Biochemist: This site on Corynebacterium dUTP diphosphatase mixes greasy isoleucines with charged side chains and polar loops. How does a nanobody cover the grease while satisfying the polar groups?

The target sequence: MQANLPTNYAHARRQGDAGLDLRAAGDTPHHIPAGAIRIIPTEITGEMLNLDPQHVALVCPRSGLAARGITVANSPGIIDAGYTGIIQVIIKNQGYSSFRVTPGDRIAQLLIMPHLGAQYFGDGTGERGTQSLGSSGLE

The starting nanobody: QVQLQESGGGLVQAGGSLRLSCAASGSISSFIALGWYRQAPGKQRELVAVIYDDDADYADSVKGRFTISRDNAKNTVYLQMDSLRPEDTAVYYCNAAQLDRSFNGYWGQGTQVTVSS

Modelled complex:
């Protein structure tokens, strides 16, 4: 039931913190113009989280960044159990100047929460973890 | 549900070129980003290129050699790979981001690219 996190992620959390900071992955900075949306990969995958079906991960803004107009556009971003891919953050720059994301920067935080989906809506019958299943768009 | 299917991988000599295609099924009218990632053995999957409505970003390691493009009428995204190097050897994955109830990212099954010296 515990996440299999990269080295030293647990040590970065302070006692009592609910969230895990999500850090930008890779070697390349991202430049986010004022008003733009960018998709930033993080160092954490759904496979590392290893969520059971009774829990959901929520991608949330960090308060310091949100105060500067840097937010998670779809906050909270829903990461369902069974998703194994890279956790990506949809950053919206609501500020007036460009914002630079350097690899390793803490760009969002992740909360794990219990949920009552199956209790209220019934068990789903679809398989999670495949990228080719599920409804999308407005149709 | 969006399905992503990559094609165009294969074996190529260093210095050569390949063009990867990723065909999407279902509705893509709400795609906010389309991209290519790659994963070499023993390494984590890494971003190669991503295309937004009017802009594209590239990993530093591929700038000037790779070009991402899209054809909205065909629901297809492409990665033109020129001046290939052995270190480009990896499984290449198509990725799509759509805003829906759950944002889990959509991923293709991957296509192998092998660059021989």

Structural biologist: Mutants can suggest how, each compared with the incumbent, the best design so far. All structures and binding outcomes here are computed, and none is measured. Numbering runs sequentially along each chain, without an antibody scheme.

Biochemist: What about Y58D and A59L in the binder's CDR2, with F103W in CDR3?

Structural biologist: Predicted binding is greatly reduced. Originally, Y58 and A59 graze target T28, while F103 rests against target Q88 and I90 and pairs backbones with I78. Tryptophan may be too bulky, but the mutant cannot be placed reliably and the mutations are confounded.

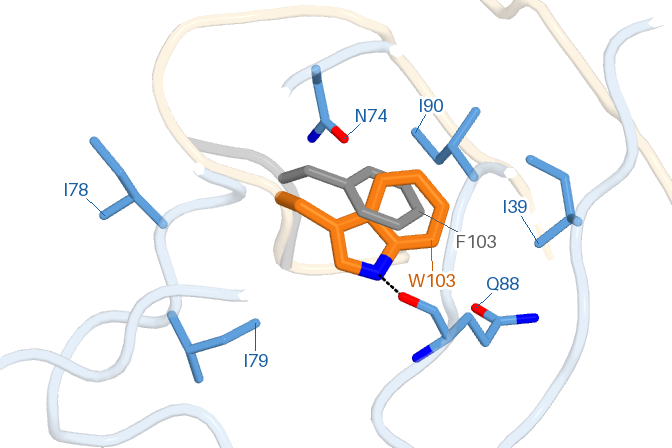
F103W near target I78, Q88 and I90, with the old side chain gray, the new orange and target residues blue. Here and below, any dashes link polar atoms that lie close in one sampled model; the description keeps to bonds found in a majority of the models.

Biochemist: And D100R with N104S, both in CDR3?

Structural biologist: The calculation favors this pair, which becomes the incumbent. Like the aspartate, R100 only brushes the target loop around S136. S104 gives up asparagine's contacts with target Y83, and binder F103 now leans there. The smaller residue may let CDR3 settle, though neither mutation earns separate credit.

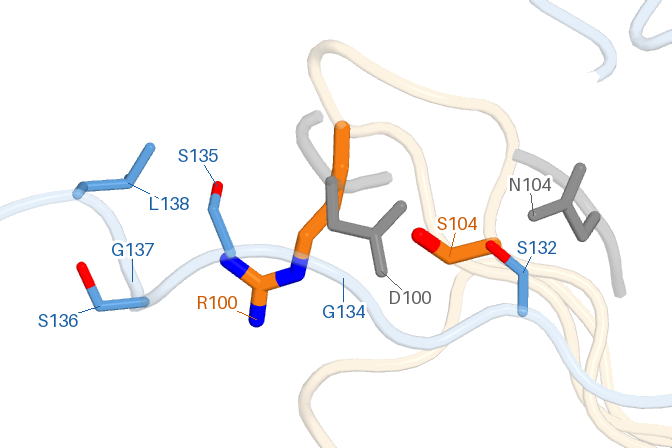
N104S and D100R near target S132 and S135 to G137, with the old binder laid onto the new pose.

Biochemist: How do Y52L and D54H in CDR2 fare alongside F103Y?

Structural biologist: They are strongly disfavored by the calculation, and no trustworthy pose emerges. D54 has no stable contact to lose, but leucine cannot reproduce Y52's hydrogen bond to the backbone of target I39. F103Y also adds a hydroxyl near target I79 and Y83, so blame is uncertain.

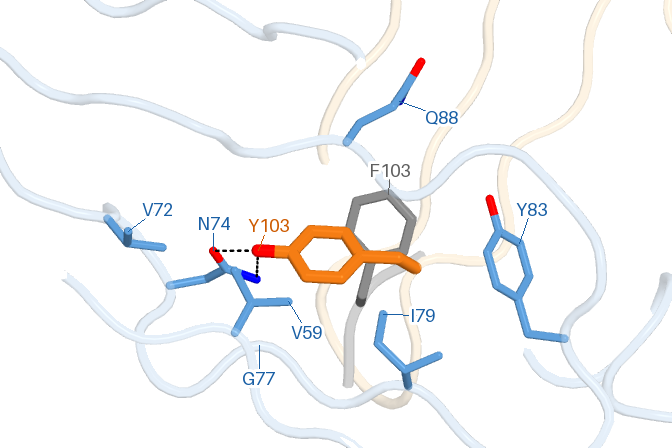
F103Y near target I79, Y83 and Q88.

Biochemist: What comes of D54M with R100P?

Structural biologist: This mutant is predicted to bind much worse. Position 54 stays off the target and P100 merely skims target S136, yet binder A97 and L99 lose contact with target I39 and A73, respectively. Proline's constrained backbone may distort CDR3, although it is not tested alone.

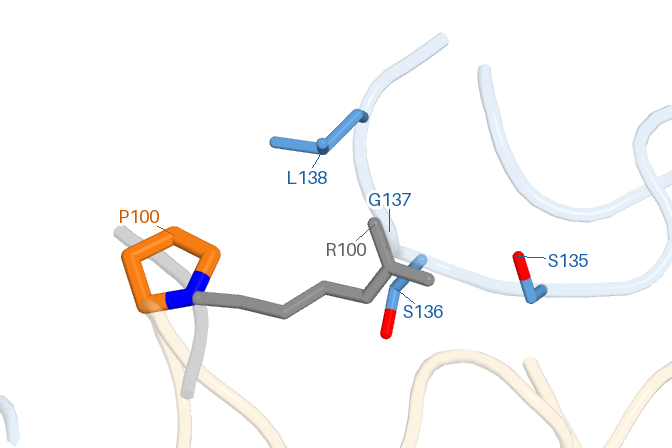
R100P beside target S135, S136 and G137.

Biochemist: Take D57E, A59H and F103I.

Structural biologist: Predicted binding is essentially unchanged, so the incumbent stays. E57 keeps the salt bridge to target R38, and H59 gains hydrogen bonds to target D27 and T28. I103 loses phenylalanine's packing as the pose shifts, and binder R101 takes over the backbone pairing with target I78. Gains and losses may cancel.

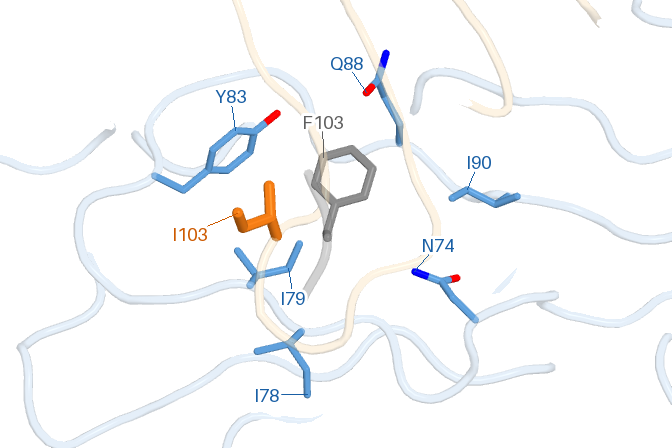
F103I near target I78, Y83 and Q88.

Biochemist: And R100S with F103N?

Structural biologist: Again, predicted binding is about level, and neither is kept. S100 drops arginine's light contacts. N103 trades aromatic packing for contact with target V59 and hydrogen bonds to target N74 and the Q88 backbone, suggesting that a polar residue can serve here.

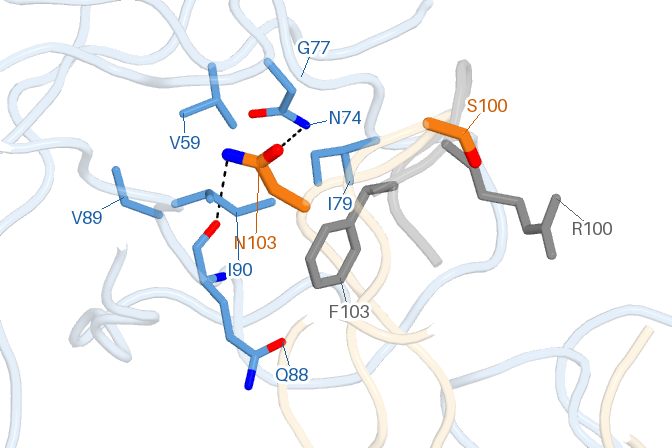
F103N and R100S, with target V59, N74 and Q88.

Biochemist: What does Y52L do alone?

Structural biologist: It is predicted to diminish binding sharply, leaving no credible pose. Tyrosine lays its ring against target R38 and hydrogen-bonds to the I39 backbone. Leucine has neither ring nor hydroxyl, and this mutation could by itself account for the earlier triple mutant's loss.

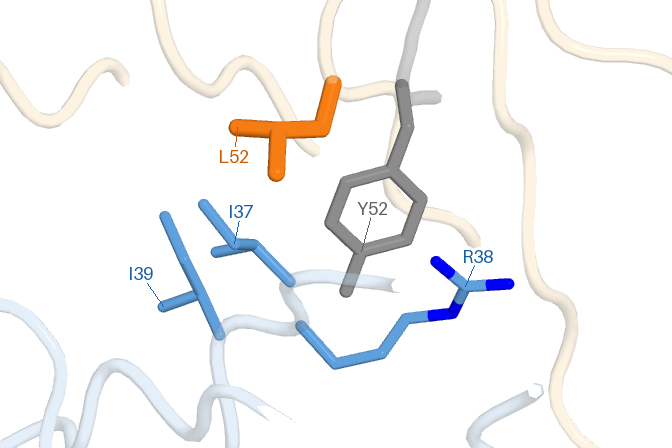
Y52L beside target I37, R38 and I39.

Biochemist: How about I32W in CDR1?

Structural biologist: The calculation heavily disfavors it. Binder I32 meets target I90, a natural pairing of aliphatic side chains. The indole may be too large for that space, but the mutant's placement is too uncertain to show a clash.

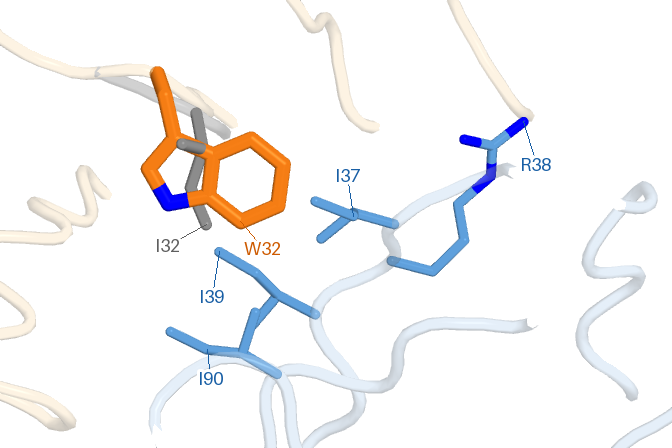
I32W near target I39 and I90.

Biochemist: And A97V in CDR3?

Structural biologist: Predicted binding is improved, making this the incumbent. Alanine reaches target I39, while valine reaches I90 too, so its extra methyl groups probably fill a hydrophobic gap. Binder S104 also replaces F103 against target Y83.

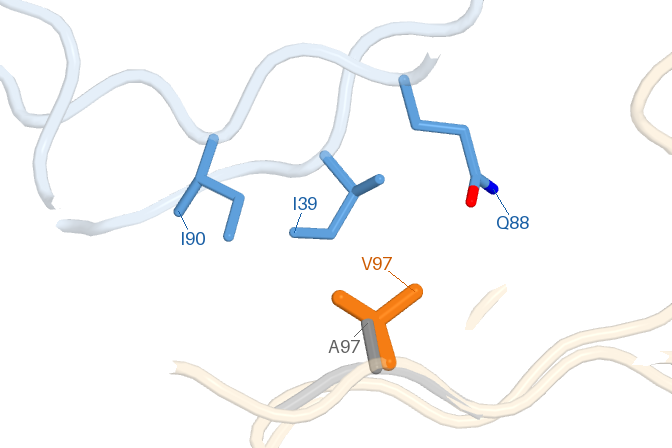
A97V with target I39, Q88 and I90.

Biochemist: What follows from V50T in CDR2 plus G105A in CDR3?

Structural biologist: The pair is predicted to bind worse. Neither residue at 50 holds a target contact. Where glycine hardly reaches target Y83, A105 presses against it, but the pose moves and binder S104 loses that contact. New packing by binder L47, Y52 and D57 apparently fails to compensate.

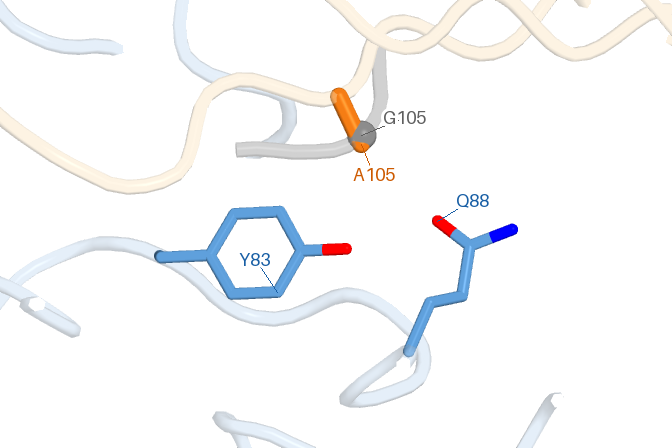
G105A beside target Y83 and Q88.

Biochemist: Consider Y52S, L99F and F103M.

Structural biologist: Predicted binding falls steeply, with no dependable model of the complex. Serine is probably too short to replace Y52 at target R38 and I39. L99's fit against target A73, N74 and I90 and F103's against I90 are also at stake, so the cause is unresolved.

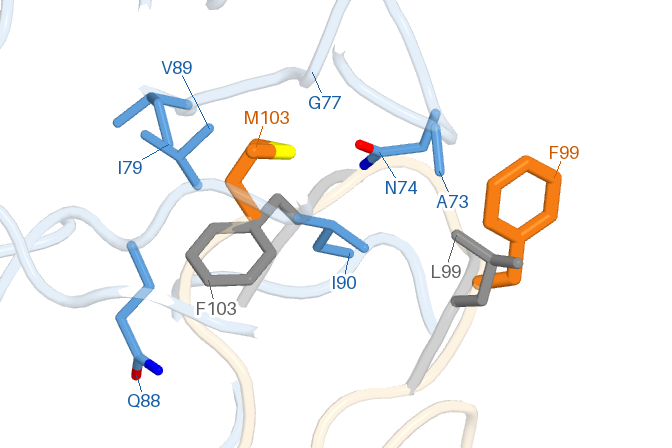
F103M and L99F near target A73, N74 and I90.

Biochemist: What about G105A by itself?

Structural biologist: It is disfavored by the calculation. Once more the pose shifts, and A105 meets target Y83 while binder S104 lets go. With this CDR3, the methyl group or the loss of glycine's flexibility seems to cost more than the new contact repays.

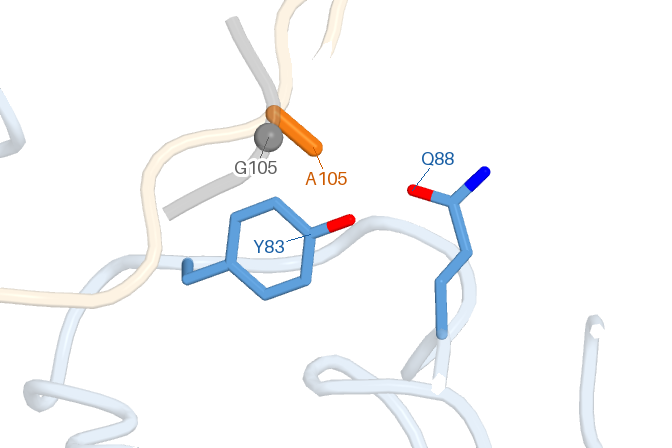
G105A with target Y83 and Q88.

Biochemist: And D57E, R101M and S104N together?

Structural biologist: They make no appreciable difference to predicted binding and are not retained. E57 preserves the salt bridge to target R38. M101 adds contact with target P76 and keeps the I78 hydrogen bond, which uses only backbone atoms. N104 touches target Y83 more lightly than serine does.

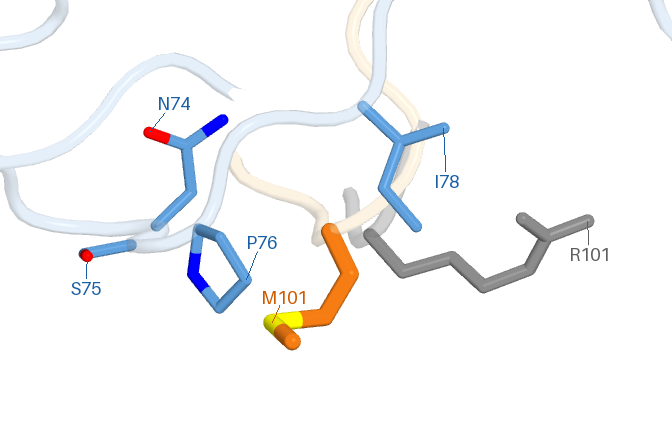
R101M near target P76 and I78.

Biochemist: How does Y52E fare?

Structural biologist: It is predicted to bind far worse, and no convincing pose is found. Glutamate might in principle pair with target R38, but charge seems no substitute for tyrosine's ring and its reach to the I39 backbone.

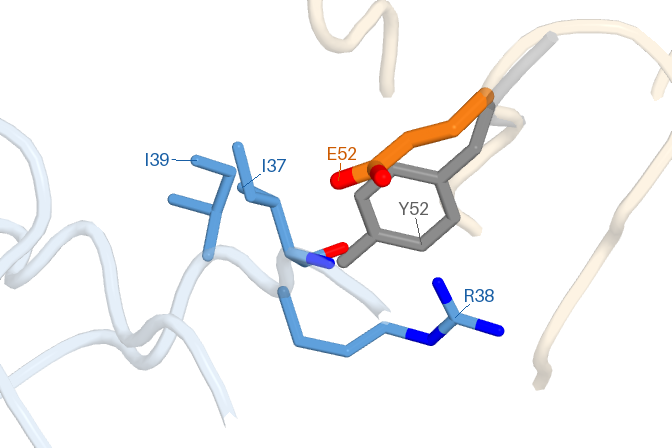
Y52E near target R38 and I39, with the mutant laid onto the earlier design's pose.

Biochemist: What happens with V50T, F103N and G105A?

Structural biologist: This combination is predicted to boost binding and becomes the incumbent. N103 exchanges phenylalanine's contact with target I90 for a hydrogen bond to target R128. In the shifted pose, A105 meets target Y83, binder S102 meets target I78, and binder E46 no longer sits near the like-charged target D27. T50 stays out of contact. Since V50T with G105A is disfavored, F103N makes the difference here, though its neutral showing beside R100S suggests that context matters.

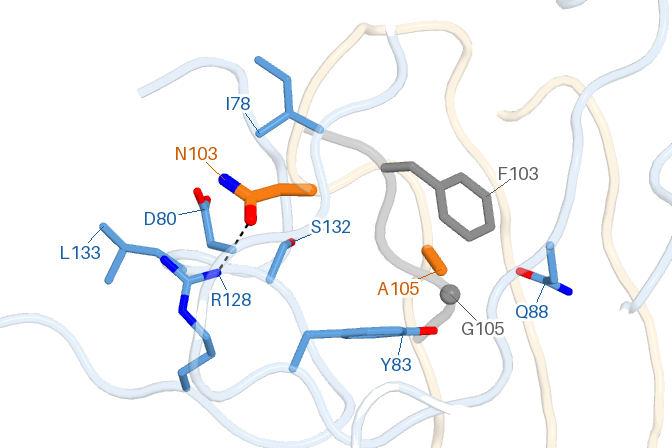
F103N and G105A near target I78, Y83 and R128.

Biochemist: Which design is best overall?

Structural biologist: That one, carrying V50T, A97V, D100R, F103N, N104S and G105A. Its modelled interface is confident, and it is predicted to bind far better than the start.

Its sequence: QVQLQESGGGLVQAGGSLRLSCAASGSISSFIALGWYRQAPGKQRELVATIYDDDADYADSVKGRFTISRDNAKNTVYLQMDSLRPEDTAVYYCNAVQLRRSNSAYWGQGTQVTVSS

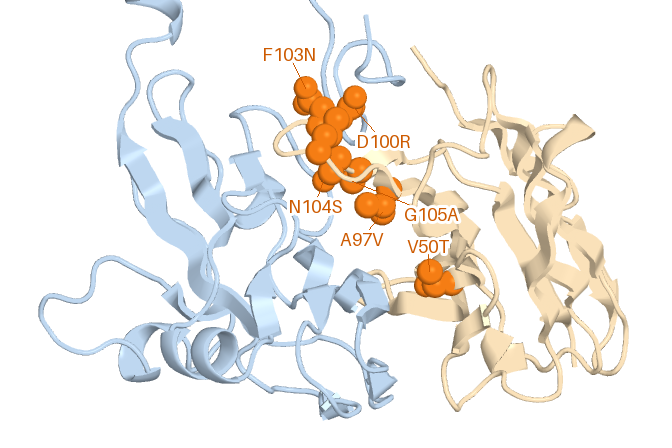
The final complex, with the target pale blue, the binder pale orange and side chains differing from the start as orange spheres.

Biochemist: So what does this target want?

Structural biologist: The predictions favor moderately sized aliphatic side chains over target I39 and I90, supplied by binder I32, V97 and L99. They favor tyrosine at binder 52, with acids at 55 and 57 facing target R38; aspartate or glutamate appears acceptable at 57. Framework Y37, R45, L47 and W107 cover target P41 and I86, and binder Y37 and N95 hydrogen-bond to target Q88, though none of these is varied.

In CDR3, the favored arrangement pairs the backbone at 101 with target I78 and points asparagine at 103 toward target R128, with alanine at 105 favored only in that company. The predictions argue against replacing Y52, against tryptophan at 32 and, less certainly, against proline at 100.